Researcher: The target is transcription elongation factor Spt5: MIYILRTTVGRENAVMTTLTSRVRADMGIKSVFHPQELKGYIFIEAVDLDVLDDILKNLPHIRGLIRKDVPIAEIQRFLEEKKVNIKVEKGDIVEVIGGPFKNEKGKVTRVDESKEEITIELLEAAISIPITVDIKSVKVMAEKKVE

The starting minibinder is: QRFDPALSDYARGVLRPENSDYDPITLQVIRENGRRYFNLYAFKGDDIWYLQYDANGRLLEKRRVR

Folding the sequences together gives this model.
Amino acid sequence: MIYILRTTVGRENAVMTTLTSRVRADMGIKSVFHPQELKGYIFIEAVDLDVLDDILKNLPHIRGLIRKDVPIAEIQRFLEEKKVNIKVEKGDIVEVIGGPFKNEKGKVTRVDESKEEITIELLEAAISIPITVDIKSVKVMAEKKVE
Amino acid sequence: QRFDPALSDYARGVLRPENSDYDPITLQVIRENGRRYFNLYAFKGDDIWYLQYDANGRLLEKRRVR
């Protein structure tokens, strides 16, 4: 069964570290999961609530425990590698799927991860034409070779 | 109660096959400077190890913590 632990926002790492120090192999804690985008919440998979009450005793930064089993389907969005999160690297071949260059193919020449933008050179152009597009506006057609 | 190992299986999927004898405890997914990486604590026998992977599955750090 999966439960939600409420924490002080910004203290999720401290809670994860303390939980790690308390867990024993046959204790009945199956996993502890924290996606960074979910502030103030941690998912805990455990055999029952008694195990959770034991491990959470006197744990700092806890604001509460939601004592209802959470169906995995409600967590699934945090587990999935969404196609929007598809990694794009320099050298990849991509197709533009939105905007004025839709359906054009290009080779990635630069990745700006902080702005979520990429610069590509169009494959079908007679000259090198660099364009910068949103990373969400492409799909990866071929990855560069990896040895 | 039915055990659904979905969270446990996801954490194990972060490990490389050569580390299959590790048993995941905690997984944190971190996004920093537009990069995603995984901080994982796992059992190996009675010991606890810390493993960090980047989004490409490259092992960035591995150390015993207990």

Modeller: All structures and binding changes here are computed predictions, not laboratory measurements.

Researcher: On the binder's first strand, Ile30 rests against target Gln36. What does I30S do?

Modeller: The design is neither a better nor a poorer predicted binder, so the starting sequence remains the incumbent, our best so far. The new pose is too uncertain to say what serine touches.

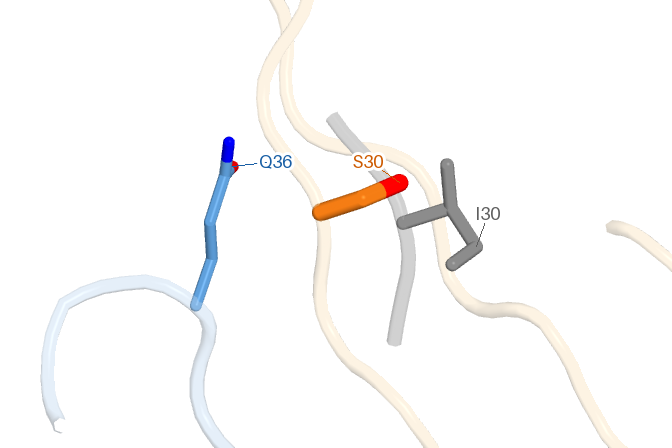
I30S near target Gln36, with the old side chain gray, the new one orange and target residues blue. Dashes in these pictures mark polar contacts in a single prediction; a bond that most other predictions lack is treated as absent in the text.

Researcher: What about F43M? On the binder's second strand, Phe43 lies against target Val23, Arg24 and Ala25.

Modeller: It gives a comparable predicted binder and is not kept. The pose moves, but methionine meets the same residues, suggesting that another sizeable hydrophobic side chain can cover this patch.

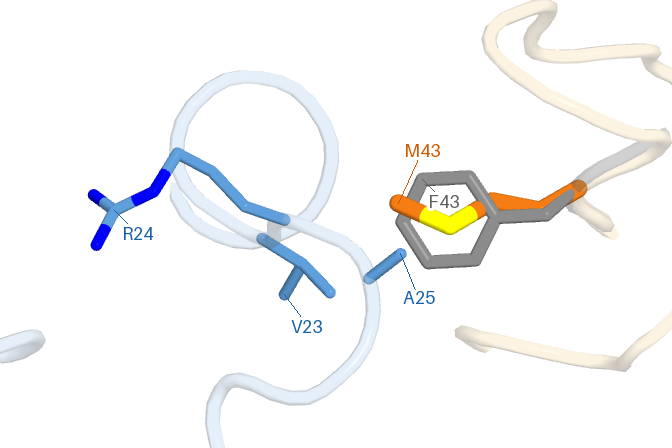
F43M beside target Val23, Arg24 and Ala25.

Researcher: F3M replaces a binder loop phenylalanine that leans on target Lys30. How does it fare?

Modeller: As a predicted binder it is level with the incumbent, which stays. The binder repositions and Met3 finds no lasting partner, so the Lys30 contact probably contributes little.

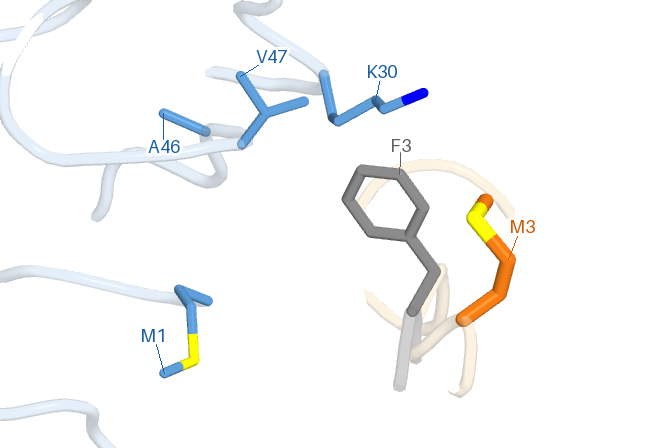
F3M with target Met1, Lys30, Ala46 and Val47.

Researcher: Asn56, in a binder loop, only grazes target Lys87. What comes of N56E?

Modeller: An equivalent predicted binder, so Asn56 stays. The pose changes, and glutamate forms no stable contact, despite having the opposite charge to that lysine.

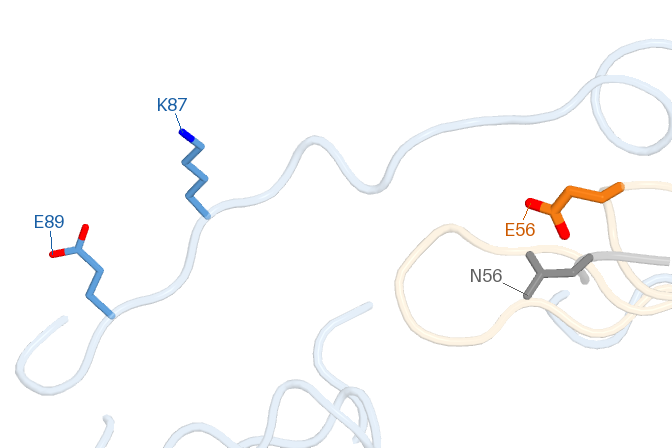
N56E with target Lys87 and Glu89.

Researcher: And N56V, replacing that same lightly touching asparagine with a hydrophobic residue?

Modeller: Predicted binding is about unchanged, and the incumbent stands. In an altered pose, Val56 brushes target Ser137 and binder Ile48 meets target Thr20. Both swaps suggest that position 56 is peripheral.

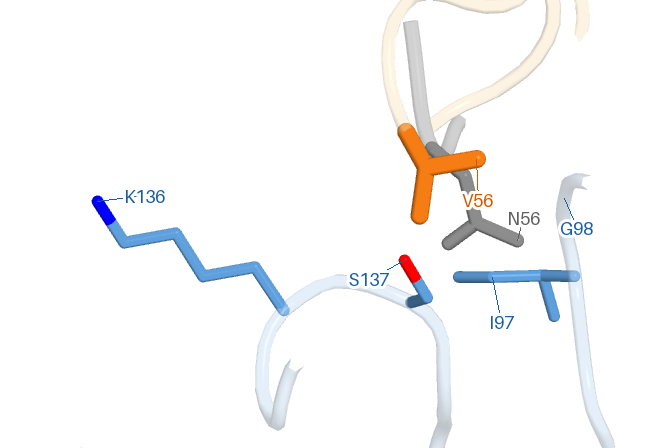
N56V with target Ile97, Gly98, Lys136 and Ser137.

Researcher: Ser8, in the binder's first helix, hydrogen-bonds to target Glu45 through both backbone and side chain. What happens with S8W?

Modeller: That makes a poorer predicted binder, and we keep serine. No reliable pose emerges, but tryptophan removes the hydroxyl and may be too bulky to sit so close to Glu45.

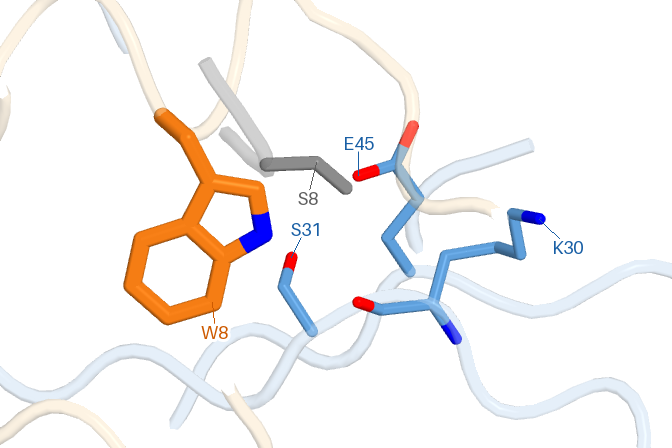
S8W laid onto the incumbent's pose, with target Lys30, Ser31 and Glu45.

Researcher: Binder Ala6 sits in a loop against target Ile72. How does A6E compare?

Modeller: It is a similar predicted binder and is set aside. As the pose adjusts, Glu6 forms a salt bridge with target Lys30 but also presses against the like-charged target Glu45, which binder Leu7 no longer packs against. The gains and costs may cancel.

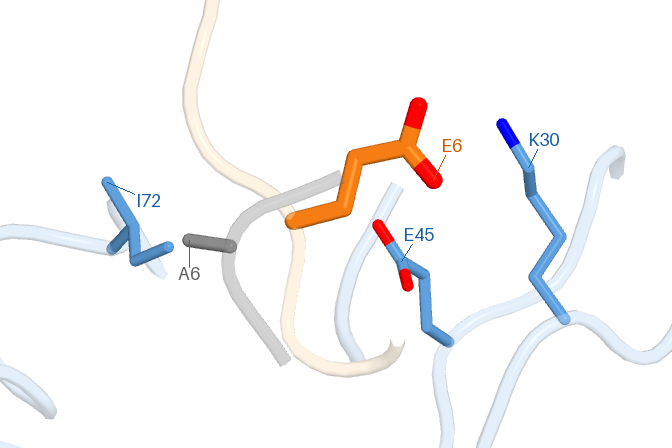
A6E with target Lys30, Glu45 and Ile72.

Researcher: Its loop neighbour Pro5 skims target Glu45. What does P5E give?

Modeller: No better or poorer a predicted binder, so proline remains. The binder settles differently, with Glu5 just reaching target Ile72, apparently trading one marginal contact for another.

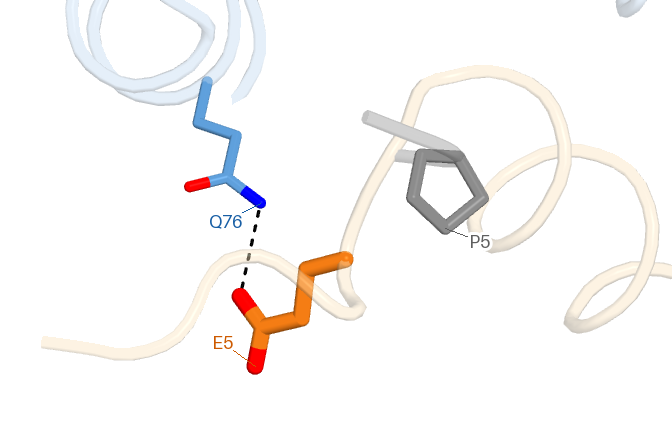
P5E with target Gln76.

Researcher: In the same binder loop, Asp4 makes faint contact with target Glu45 and Ile72. What about D4Y?

Modeller: This design is a far better predicted binder and becomes the incumbent. In a shifted pose, Tyr4 packs against target Leu79. The backbone of binder Arg2 hydrogen-bonds to target Gln76, and binder Leu7 and Ile25 reach target Ile75 and Thr20, respectively. Binder Arg36 loses its salt bridge to target Glu81. The ring probably helps by covering hydrophobic surface, and removing a negative charge near Glu45 may also contribute.

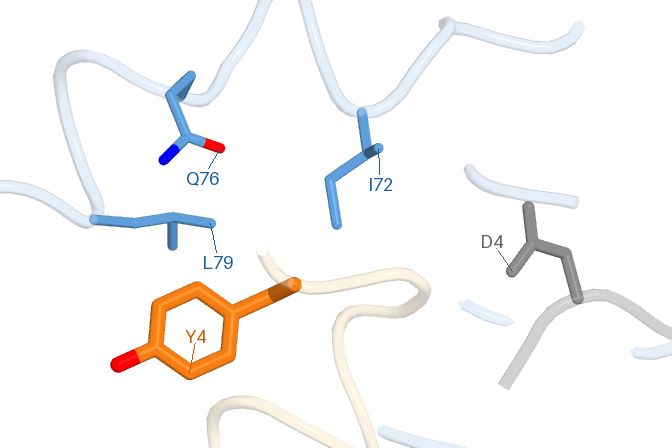
D4Y with target Ile72, Gln76 and Leu79.

Researcher: With Tyr4 in place, binder Ala6 only brushes target Glu45 and Ile72. What does A6S do?

Modeller: It yields a better predicted binder and is carried forward with D4Y. Serine makes the same faint contacts, which do not explain the gain. Nearby, binder Phe3 meets target Gln76, the backbone hydrogen bond to Gln76 passes from binder Arg2 to Tyr4, and binder Leu7 moves from target Ile75 to Ile72. Serine may favor a slightly different loop shape.

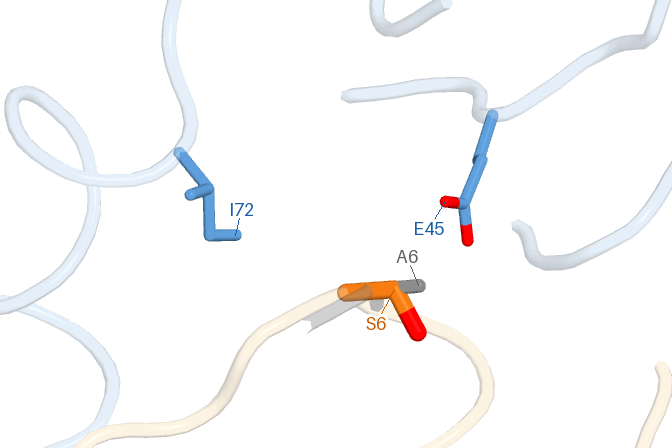
A6S beside target Glu45 and Ile72.

Researcher: Tyr41, on the binder's second strand, lies against target Thr20. How does Y41H turn out?

Modeller: A better predicted binder results, so His41 joins the incumbent. It still touches Thr20. Elsewhere, binder Tyr10 packs against target Glu80 and hydrogen-bonds to its backbone, while binder Arg31 forms a salt bridge with it. Packing is lost between binder Ile25 and target Thr20, and between binder Arg36 and target Glu81. The smaller ring may act indirectly, letting the binder settle toward Glu80.

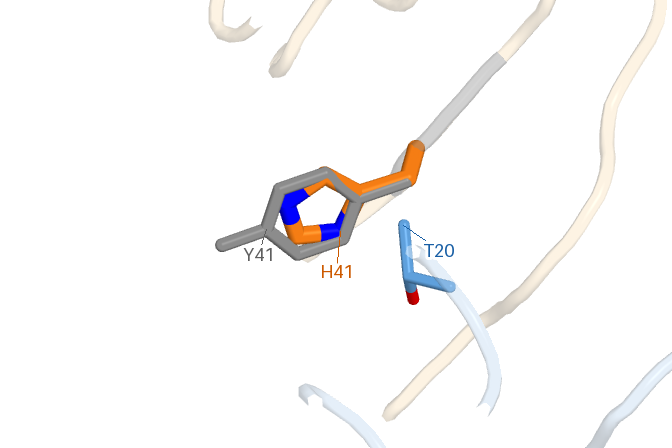
Y41H beside target Thr20.

Researcher: What about Y10L? In the binder's helix, Tyr10 touches target Phe33 and Leu79, besides making those Glu80 contacts.

Modeller: The design is a far poorer predicted binder, so tyrosine stays. Leucine holds only Leu79, and the pose moves. Despite some new contacts nearby, binder Tyr4 leaves target Leu79, binder Phe3 leaves target Gln76, and binder Ser8 loses its side-chain bond to target Glu45. Leucine probably lacks the reach to span this site, and it has no hydroxyl to offer Glu80.

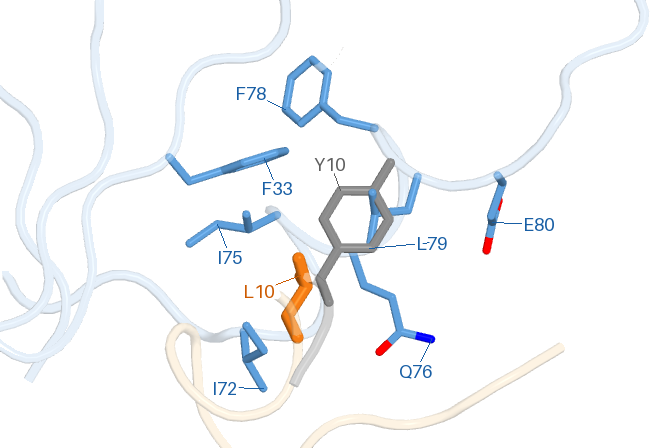
Y10L with target residues including Phe33, Leu79 and Glu80.

Researcher: Leu7, in the same helix, nestles among target Ile2, Phe33, Glu45 and Ile72, with a backbone hydrogen bond to Glu45. What follows from L7Y?

Modeller: A far poorer predicted binder, leaving the incumbent in place. There is no dependable pose to inspect, but a larger ring with a polar tip plausibly fits badly in this mostly hydrophobic pocket.

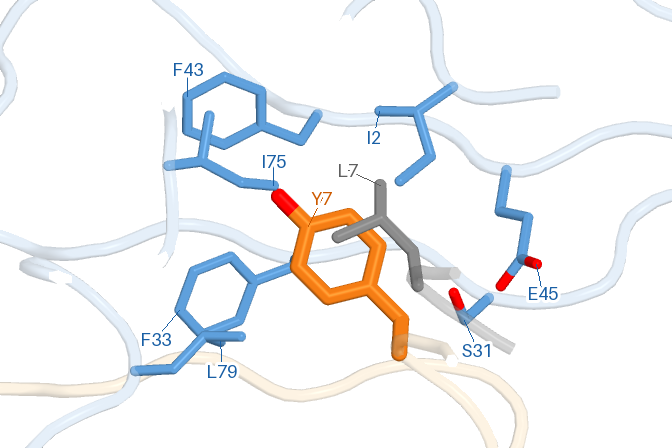
L7Y with target residues including Ile2, Phe33 and Glu45.

Researcher: Leu40, on the binder's second strand, has no consistent contact with the target. Does L40V matter?

Modeller: It makes a poorer predicted binder and is dropped. Val40 has no steady partner either. Binder Val29 loses target Phe33, while binder Leu7 gains target Phe43 and binder Val14 and Tyr53 reach target Lys82. The shorter side chain may disturb the binder's own packing, though the contacts leave the cause open.

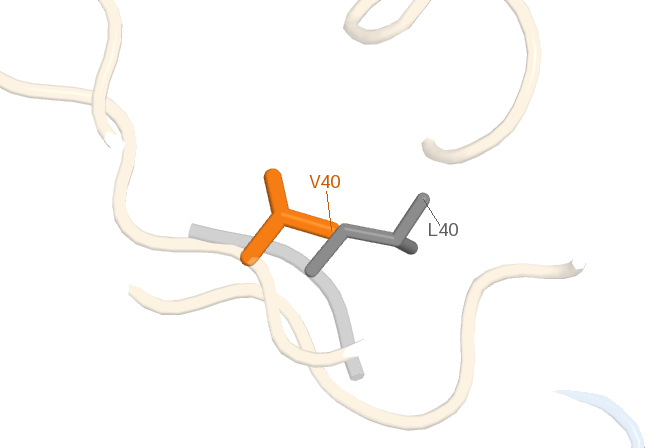
L40V, with no target residue close enough to draw.

Researcher: Arg31, on the binder's first strand, has a backbone hydrogen bond to target Gln36 and a salt bridge with target Glu80. And R31M?

Modeller: The two are about equal as predicted binders, so arginine is retained. Methionine keeps the backbone bond without the salt bridge, suggesting that the charge pair is dispensable. Binder Ile25 gains target Ile29, while binder Thr26 loses target Met16 and binder Ser8 loses its side-chain bond to target Glu45.

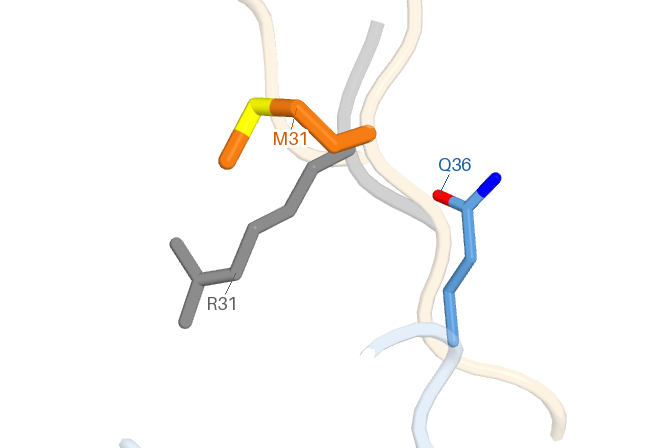
R31M beside target Gln36.

Researcher: Asn33 sits in a binder loop with no lasting target contact. How does N33W fare?

Modeller: It is a poorer predicted binder and is not adopted. Tryptophan finds no stable partner, and the pose changes. Binder Gln1 reaches target Glu80, but binder Tyr10 and Arg31 lose their contacts with it. The cost may come from that repositioning.

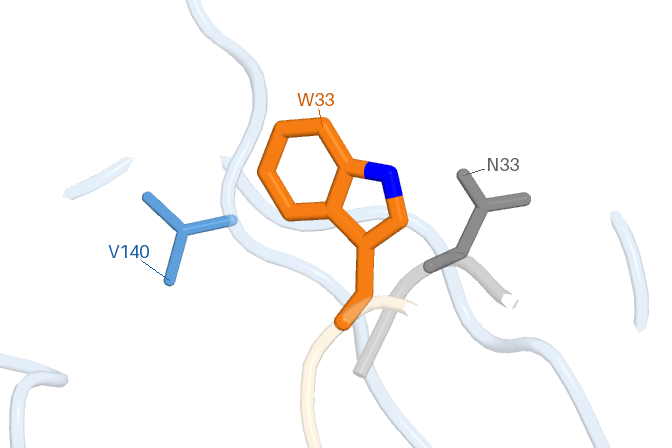
N33W with target Val140.

Researcher: Which design is best overall?

Modeller: The one combining D4Y, A6S and Y41H. It is a far better predicted binder than the start, with a confidently modelled interface. Its sequence is: QRFYPSLSDYARGVLRPENSDYDPITLQVIRENGRRYFNLHAFKGDDIWYLQYDANGRLLEKRRVR

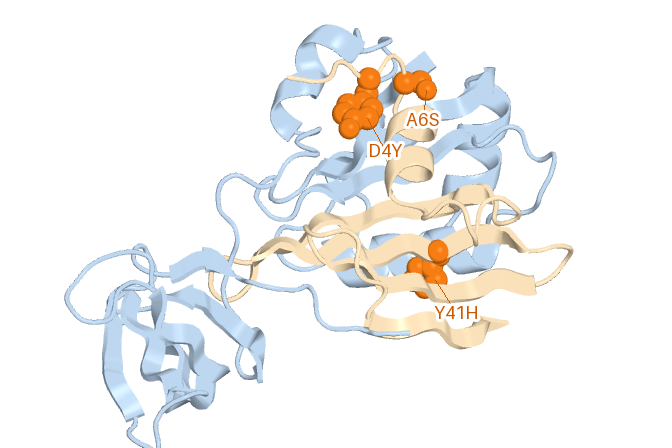
The final complex, with the target pale blue, the binder pale orange and the side chains changed by D4Y, A6S and Y41H as orange spheres.

Researcher: What does this target want from a binder?

Modeller: The predictions favor a paired strand flanked by hydrophobic contacts. Binder Ile25, Leu27 and Val29 bond backbone to backbone along target Val32, His34 and Gln36, with Leu27 and Val29 covering target Phe33. Between them, polar Thr26 hydrogen-bonds to target Thr20, and Gln28 to target Asn13 and His34. These positions were not varied, so their importance is inferred from the structure.

On the binder's helix, the favored residues are leucine at 7 for the pocket by target Ile2 and Phe33, a small serine at 8 beside target Glu45, and tyrosine at 10 spanning target Phe33, Leu79 and Glu80. The preceding loop does best with tyrosine at 4, against target Leu79, and serine at 6. On the second strand, histidine is preferred to tyrosine at 41, while 43 accepts phenylalanine or methionine.

The predictions argue against bulky rings at binder positions 7, 8 and 33, and against shrinking Tyr10 or Leu40, even though Leu40 makes no steady target contact. Adding glutamate at 5, 6 or 56 brings no predicted benefit.